Antibody variants against a Streptomyces ADP-ribose pyrophosphatase

The target is ADP-ribose pyrophosphatase from Streptomyces, an enzyme that hydrolyses ADP-ribose. The site considered here spans several strands and neighbouring loops.

Target sequence: MIAGAVIVHAGRVLLIRRSAPAASLLWTFPSGKVEPGETAGEAAAREALEEAGVVVEPVSLLGERVHPATGWPVVYAACRLLSGTAHAASPREVEEVRWVRLGEIPGLVPGGLFAPVQAYLEEQLAE

Starting antibody Fv: VH: QITLKESGPTLVKPTQTLTLTCTFSGFSLDTFLSVDSWIRQPPGKALEWLALILWNDEKRNNPSLKSRLTVTKDTSKNQVVLTMTNMDPVDTATYYCARFEGWAGLQYWGQGTLVTVSS VL: DIQMTQSPSSLSTSVGDRVTITCRASQGISNLLAWYQQKPGKAPKLLIYEASKLQSGVASRFSGSGSGTDFTFTISSLQPEDVATYFCQQQRGGLQTFGQGTKLEIK

The two are predicted to dock like this:
């Protein structure tokens, strides 16, 4: 199981650019494998700190989809920023972090977002 | 820009082991959620997936060929390697490496290499 | 195991015609289906994913629909450059099973 952190702050959402860029995965949410004994929300918060250097509180689960090539469930957690300045905290995996507006996402994620996540961001990041 | 290129022998005798290498350029093999696949196509026939390896080194083989296939990767060389044992003339095909990134499908393909199995 | 059955196996039609190719899965695969185009002597090219989403850079005359077990690929107006073999691929559970292909020709 993979957990992704959907972190909204000040009208923007946090994306990371993976160190080995490909168009479909160039920009992703902070994310990683859920460890034994860990909830999806806890994993999302841990990955946010490890990859982007921010401390977050998981608020709710936005949904789950199965990745078509791996077969692994990917669960997205809505997270609130508690502290920290976002940066590439794991430079071997993360090349850049960026707070983006809703309108910027199509240029960074041309394949689009998972529909429940898109709907959540449309609600939270109203322009 | 991402490119893939297959390399290895084009002629193999029956019972020999085939080793094919896919060399990637323009990215790292450790890209999150990426999957690198080997797929073959006998002349005039359908595509058949053989094996895949995930960014986290998890591997899967086509069950019908499982005991014959080994897939590995070398991230320092940006290479994925397929080994297929006990080759037979029915294994004559064009062999492709391909990369699955994101949520779409096999977006990046090598040009393919024809491997002929004959005495 | 999930088997993919394409229909027809070959098709010959005229420039400007509407082309329809179908693909059936032996089990439900939700919308986890892709369509590929393969021109002679070339590697396959991804056209459509998630049954209906058009890959970047693919012409809008290509479309897909369906979910569950029954899927349709359509070319709204056939062009000369669309001569190819078309494959569906199921993507459920980390498997990459292809259909047998449909060879499309212009008569």
């Amino acid at each position: 199981m993979i957990a992704g952190a959907v972190i909204v702050h000040a009208g923007r959402v946090l994306l990371i650019r993976r160190s080995a860029p490909a168009a479909s995965l160039l920009w992703t949410f902070p994310s990683g494998k859920v460890e034994p004994g860990e909830t999806a929300g806890e994993a999302a918060a841990r990955e946010a700190l490890e990859e982007a250097g921010v401390v977050v509180e998981p608020v709710s689960l936005l949904g789950e989809r199965v990745h078509p090539a791996t077969g692994w469930p990917v669960v997205y957690a809505a997270c609130r920023l508690l502290s920290g300045t976002a940066h590439a905290a794991s430079p071997r995996e993360v090349e850049e972090v960026r707070w983006v507006r809703l309108g910027e996402i199509p240029g960074l994620v041309p394949g689009g977002l998972f529909a429940p996540v898109q709907a959540y961001l449309e609600e939270q990041l109203a322009e | 820009q991402i490119t893939l290129k297959e390399s290895g022998p084009t002629l193999v005798k029956p019972t020999q082991t085939l080793t094919l290498t896919c060399t990637f350029s323009g990215f790292s093999l450790d890209t999150f959620l990426s999957v690198d696949s080997w797929i073959r196509q006998p002349p005039g026939k359908a595509l058949e997936w053989l094996a895949l390896i995930l960014w986290n080194d998890e591997k899967r083989n086509n069950p019908s060929l499982k005991s014959r296939l080994t897939v590995t990767k070398d991230t320092s060389k940006n290479q994925v390697v397929l080994t297929m044992t006990n080759m037979d003339p029915v294994d004559t095909a064009t062999y492709y490496c391909a990369r699955f990134e994101g949520w779409a499908g096999l977006q990046y393909w090598g040009q393919g290499t024809l491997v002929t199995v004959s005495s | 195991d999930i088997q993919m059955t394409q229909s027809p196996s070959s098709l010959s039609t005229s420039v400007g015609d509407r082309v329809t190719i179908t693909c059936r899965a032996s089990q439900g695969i939700s919308n986890l289906l892709a369509w590929y185009q393969q021109k002679p002597g070339k590697a396959p090219k991804l056209l459509i994913y998630e049954a209906s989403k058009l890959q970047s850079g693919v012409a809008s005359r290509f479309s897909g629909s369906g979910s569950g077990t029954d899927f349709t690929f359509t070319i709204s107006s056939l062009q000369p450059e669309d001569v190819a073999t078309y494959f569906c691929q199921q993507q459920r559970g980390g498997l990459q099973t292809f259909g047998q292909g449909t060879k499309l020709e212009i008569k």

All structures and binding outcomes here are a model's predictions about the interface, not measurements. Numbering is sequential along each chain. Antibody residues are marked heavy or light, and unmarked residues belong to the target. Each candidate is made from, and compared with, the best design so far, called the parent.

The first candidate, heavy Leu33Phe in CDR-H1 with heavy Arg60Tyr in CDR-H2, is predicted to behave as a poorer binder. Both substitutions add aromatic rings, and one removes a positive charge. Neither parent nor candidate docks reliably, so contacts cannot explain the result.

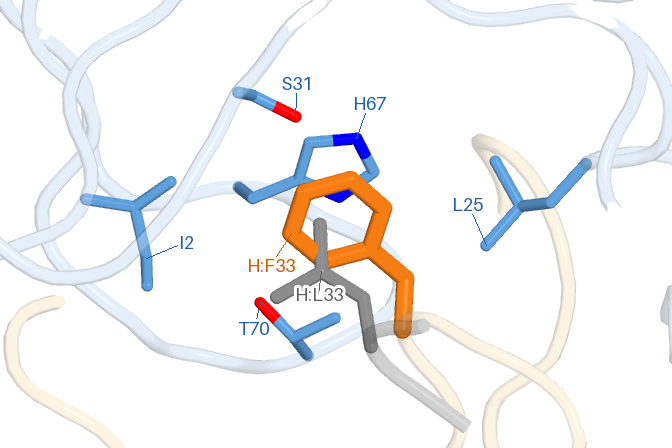
Heavy Leu33Phe near Ile2, His67 and Thr70, with the old side chain gray, the new one orange and target residues blue. Throughout, dashed lines are the polar contacts of just the one model drawn; the text counts only contacts that most of the models share.

Against the parent, heavy Glu58Met with light Gly94Trp likely loses on predicted binding. CDR-H2 gives up an acid, and a flexible glycine in CDR-L3 becomes bulky. With no dependable pose, the cause stays open.

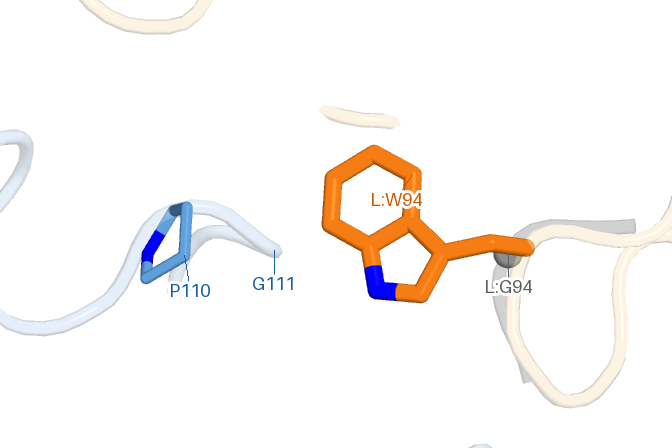
Light Gly94Trp near Pro110 and Gly111, with the parent laid onto the candidate's pose.

With heavy Asn56Asp, heavy Arg60Tyr and heavy Phe100Arg, the modelled interaction is weakened. CDR-H2 becomes more negative while CDR-H3 trades a ring for a positive charge. The placement remains uncertain, and no single substitution can be blamed.

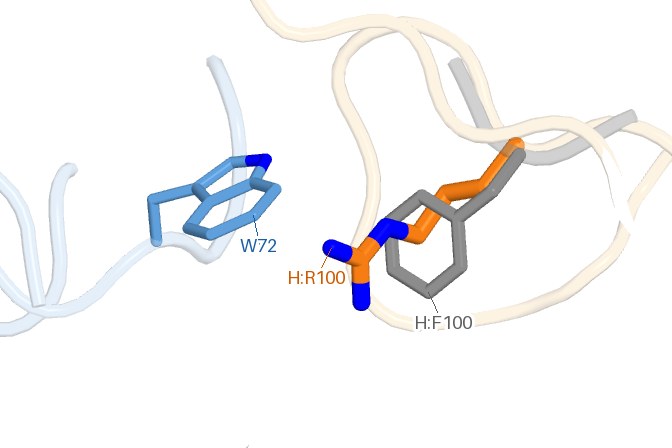
Heavy Phe100Arg near Trp72, with the parent laid onto the candidate's pose.

The candidate carrying heavy Glu58Trp and light Gln91Trp is expected to be a weaker binder. Large rings replace polar side chains in CDR-H2 and CDR-L3, again without a pose firm enough to interpret. The starting design remains the parent.

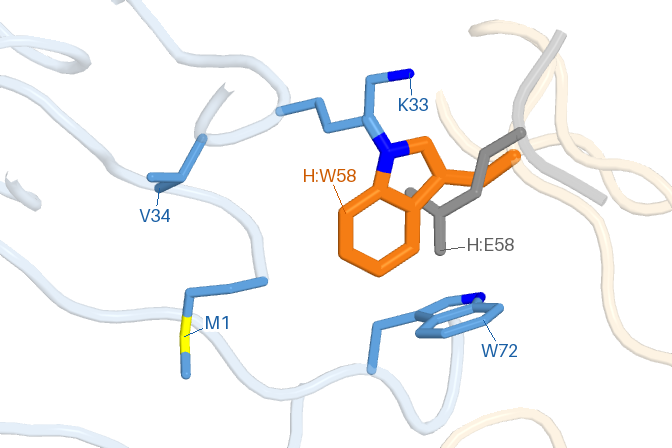
Heavy Glu58Trp near Lys33 and Trp72, with the parent laid onto the candidate's pose.

Against the parent, heavy Asn56Asp with light Leu32Met likely wins on predicted binding, and a well-defined pose appears. Heavy Asp56 in CDR-H2 lies against Lys33 and forms a salt bridge with it, which neutral asparagine cannot do. Light Met32 in CDR-L1 rests its flexible, nonpolar side chain on Val66 and Pro68. Either may contribute, though heavy Asp56 is evidently not enough in the earlier triple combination. Both are carried forward.

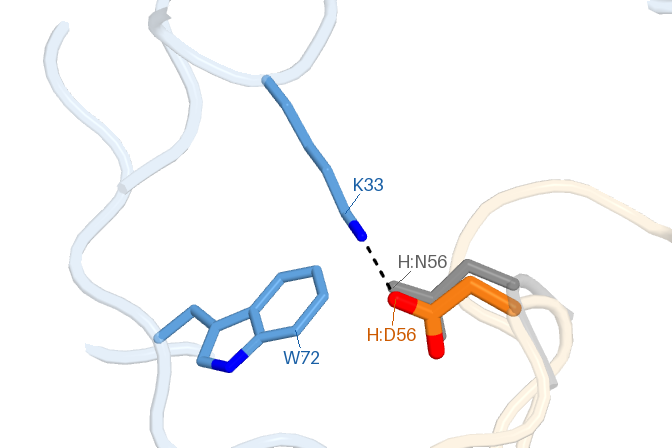
Heavy Asn56Asp beside Lys33 and Trp72.

With heavy Leu54Trp, heavy Gly102Tyr and light Gly94Asp, the computed interaction is greatly weakened. In the parent, heavy Leu54 touches Thr70, the backbone of heavy Gly102 hydrogen-bonds to His67, and light Gly94 skims the stretch from Pro68 to Gly71. All these side chains grow, so crowding may explain why the candidate has no reliable pose.

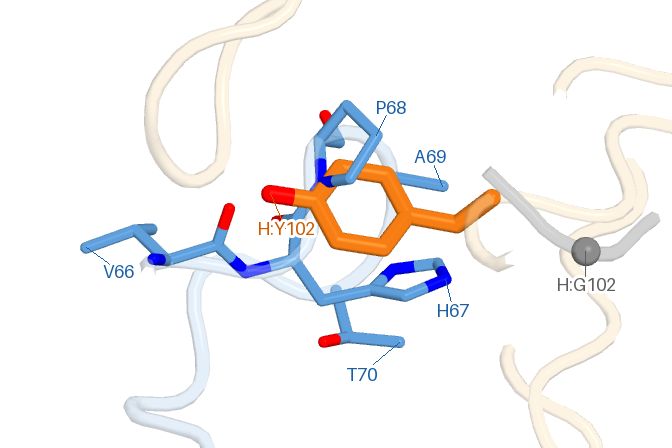
Heavy Gly102Tyr near His67, Pro68 and Ala69, laid onto the parent's pose.

The light Arg92Val candidate is predicted to behave as an improved binder and becomes the parent. Neither side chain at this CDR-L3 position holds a lasting contact with the target, and elsewhere heavy Trp55 loses its packing against Trp72. The contacts do not explain the gain, which may be an indirect effect of charge or loop shape.

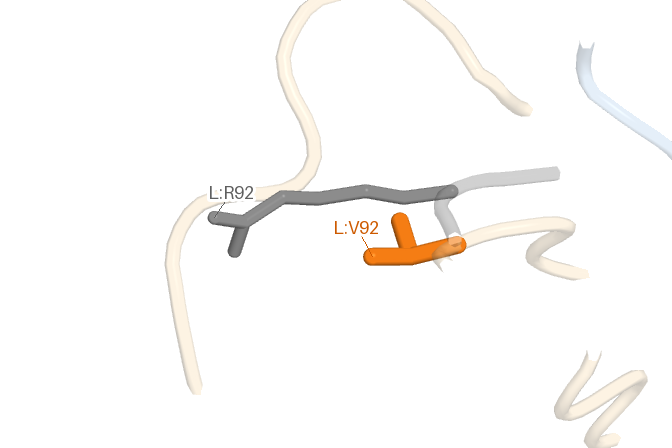
Light Arg92Val, with no target residue near enough to draw.

Against the parent, the combination of heavy Trp55Ser, heavy Asp56Asn and heavy Phe100Arg likely loses by a wide margin on predicted binding. It removes both the ring and the acid that meet Lys33, and puts a charge where heavy Phe100 covers His67, Pro68 and Ala69. Any of these could account for the now uncertain pose.

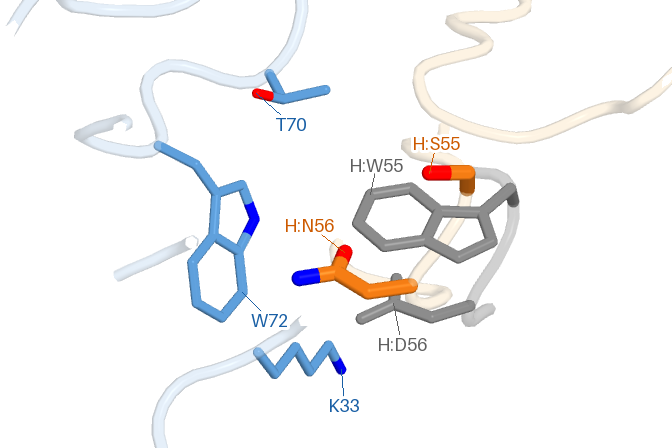
Heavy Asp56Asn and heavy Trp55Ser near Lys33, Thr70 and Trp72, laid onto the parent's pose.

In the heavy Phe27Leu candidate, the modelled interaction is roughly preserved. The CDR-H1 phenylalanine leans on Pro21, whereas the smaller leucine makes no persistent contact. That packing therefore seems dispensable, but the parent stays as it is.

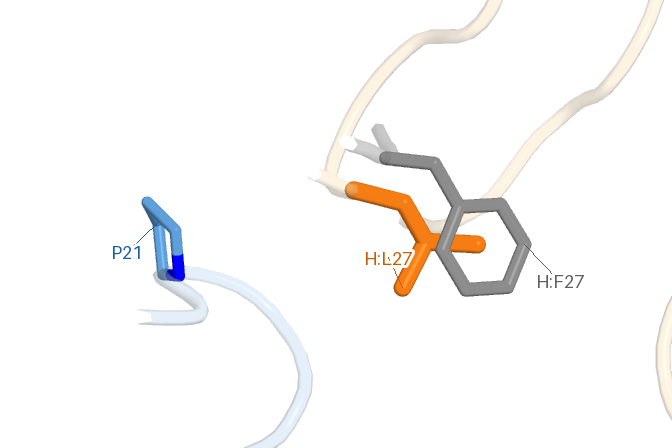
Heavy Phe27Leu beside Pro21.

The candidate with heavy Gly26Val, heavy Phe32Glu and heavy Trp103Tyr is predicted to be a far poorer binder, with no settled pose. In the parent, heavy Gly26 grazes Pro21, heavy Phe32 nestles among Ile2, Arg18, Ser31 and Gly32, and heavy Trp103 in CDR-H3 spreads over Arg65 through Pro68 and Val74. Replacing the well-packed phenylalanine with an acid is a plausible cost, although the other changes may share the blame.

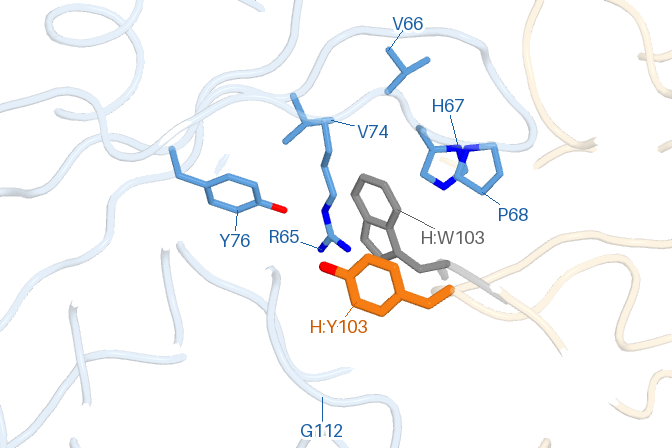
Heavy Trp103Tyr near Arg65, Pro68 and Val74, laid onto the parent's pose.

Against the parent, heavy Leu52Met with heavy Glu101Ser likely loses badly on computed binding. Heavy Leu52 in CDR-H2 only brushes Ala69, while heavy Glu101 in CDR-H3 hydrogen-bonds to Ser24. The candidate no longer docks convincingly. Serine may be too short to keep that bond, or methionine may disturb the antibody's own packing.

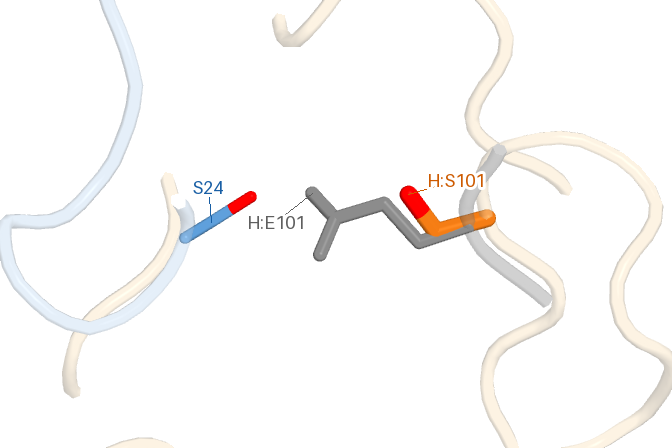
Heavy Glu101Ser near Ser24, laid onto the parent's pose.

With heavy Phe27Leu, heavy Phe32Tyr and heavy Phe100Ile, the predicted interaction is sharply weakened and the pose becomes unreliable. The first substitution is neutral alone, so suspicion falls on the others. Tyrosine brings a hydroxyl into the patch around Ile2 and Ser31, and branched isoleucine cannot offer a flat face to His67, Pro68 and Ala69.

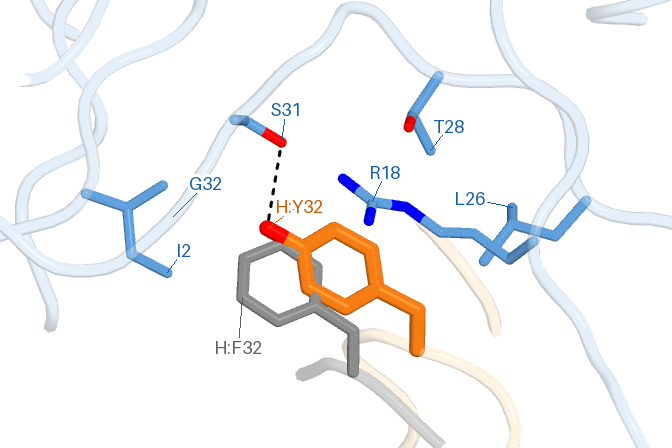
Heavy Phe32Tyr among Ile2, Arg18, Ser31 and Gly32.

The candidate combining heavy Phe100Ile, light Lys53Ser and light Gln96Val is expected to be a much weaker binder, and it lacks a clear pose. The ring over Pro68 is again removed. In the parent, light Lys53 in CDR-L2 lies against Gly111 and hydrogen-bonds to its backbone, a reach serine probably lacks, while light Gln96 in CDR-L3 scarcely meets Ala69. The effects cannot be separated.

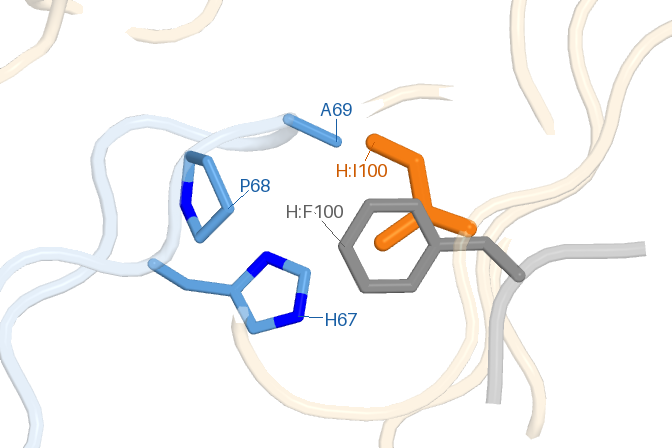
Heavy Phe100Ile beside His67, Pro68 and Ala69.

Against the parent, the set of heavy Ser28Tyr, heavy Thr31Gln and light Val92Tyr likely wins on predicted binding. The short CDR-H1 serine and threonine only graze the loop around Pro21. Now heavy Tyr28 rests on Ser19, and heavy Gln31 hydrogen-bonds to the Ser19 backbone and touches Leu26. Light Tyr92, like the valine, has no stable contact. Elsewhere, heavy Trp55 regains Trp72 and heavy Glu101 meets Leu26, while heavy Arg60 stops packing against Thr70. Longer reach in CDR-H1 is a reasonable, though unproven, explanation. All three substitutions are kept.

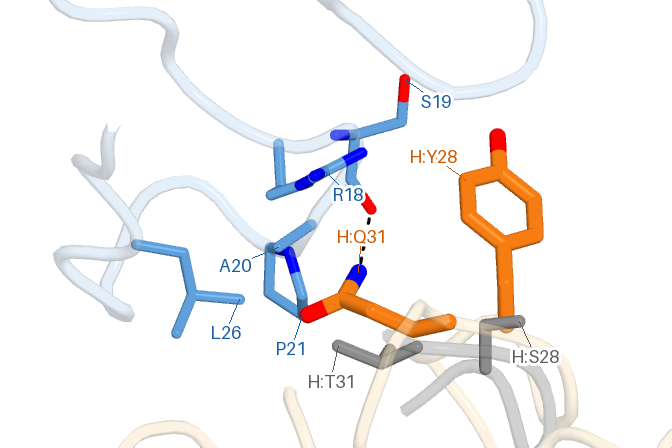
Heavy Thr31Gln and heavy Ser28Tyr near Ser19, Pro21 and Leu26.

With heavy Leu33His, heavy Glu101Val and heavy Trp103Glu, the modelled interaction is severely weakened, leaving no trustworthy pose. Polar histidine replaces a leucine packed against Ile2 and His67. Valine cannot make the side-chain hydrogen bond to Ser24, and glutamate replaces the broad ring over Arg65 through Pro68 and Val74. Which change matters most is unresolved.

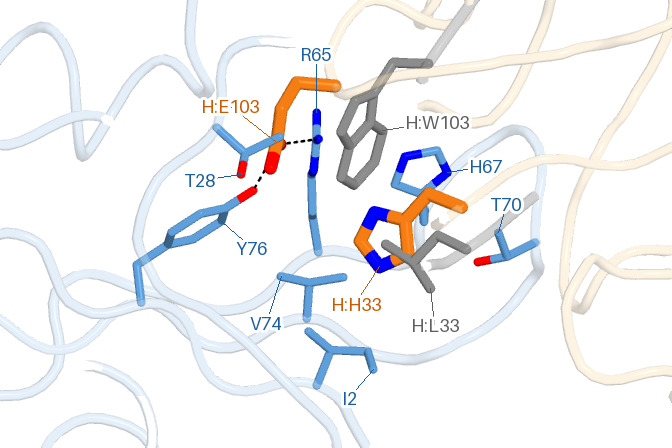
Heavy Trp103Glu and heavy Leu33His near Ile2, Arg65, His67 and Val74.

The candidate with heavy Phe27Leu and heavy Trp103Asp is predicted to behave as an improved binder, and both substitutions are kept. Heavy Asp103 gives up much of the tryptophan's packing but retains Pro68 and forms a salt bridge with Arg65. Heavy Leu27 loosens the contact with Pro21, while heavy Tyr28 gains Ala20 and Pro21, and heavy Gly26 forms a backbone-to-backbone hydrogen bond with Ala22. Heavy Ile2 loses Pro21, heavy Gln31 loses its bond to Ser19, and heavy Phe100 loses His67.

The earlier tie for heavy Phe27Leu points toward the salt bridge as the benefit, but CDR-H1 has changed since then, so the leucine may also help. The loss with glutamate at heavy 103 could reflect its companion substitutions or its extra length.

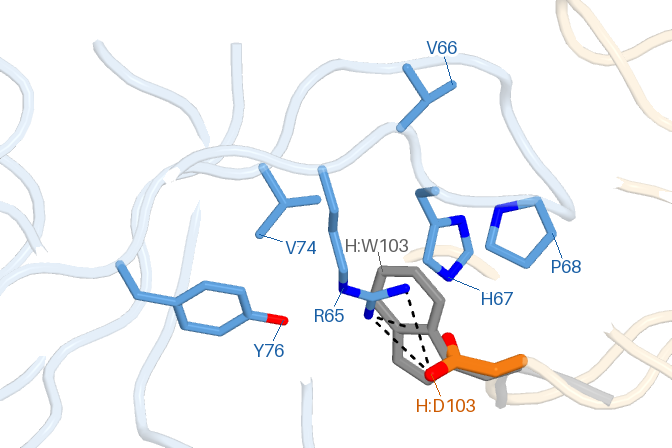
Heavy Trp103Asp near Arg65, Pro68 and Val74.

This last candidate is the best overall, with a confidently modelled interface and far better predicted binding than the start. It carries Phe27Leu, Ser28Tyr, Thr31Gln, Asn56Asp and Trp103Asp in the heavy chain, and Leu32Met and Arg92Tyr in the light chain.

Final sequence: VH: QITLKESGPTLVKPTQTLTLTCTFSGLYLDQFLSVDSWIRQPPGKALEWLALILWDDEKRNNPSLKSRLTVTKDTSKNQVVLTMTNMDPVDTATYYCARFEGDAGLQYWGQGTLVTVSS VL: DIQMTQSPSSLSTSVGDRVTITCRASQGISNMLAWYQQKPGKAPKLLIYEASKLQSGVASRFSGSGSGTDFTFTISSLQPEDVATYFCQQQYGGLQTFGQGTKLEIK

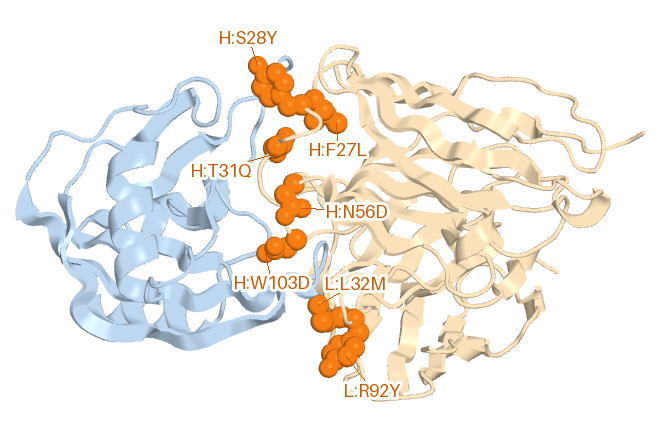
The whole final complex, with the target pale blue, the antibody pale orange and side chains that differ from the start as orange spheres.

The predictions favor acids facing this target's basic residues: heavy Asp56 at Lys33 and heavy Asp103 at Arg65, joined by heavy Asp30 at Arg92, which no candidate varies. They also favor nonpolar packing along Val66 to Thr70, supplied by heavy Phe100, heavy Leu33, heavy Val35, heavy Leu54 and light Met32. Rings suit the neighbouring surfaces, with heavy Phe32 by Ile2, heavy Trp55 by Lys33 and heavy Tyr28 along Ser19 to Pro21. Long polar side chains supply hydrogen bonds, from heavy Glu58 to Trp72, heavy Arg60 to the Thr70 backbone and light Lys53 to the Gly111 backbone, while heavy Gly26 and heavy Gly102 bond through their own backbones.

The predictions disfavor adding bulk at heavy 54, heavy 102 and light 94, replacing heavy Phe32 or heavy Phe100, and shortening heavy Glu101 or light Lys53. Each of these cautions rests on grouped substitutions, so it is firmer for the combination than for any one position.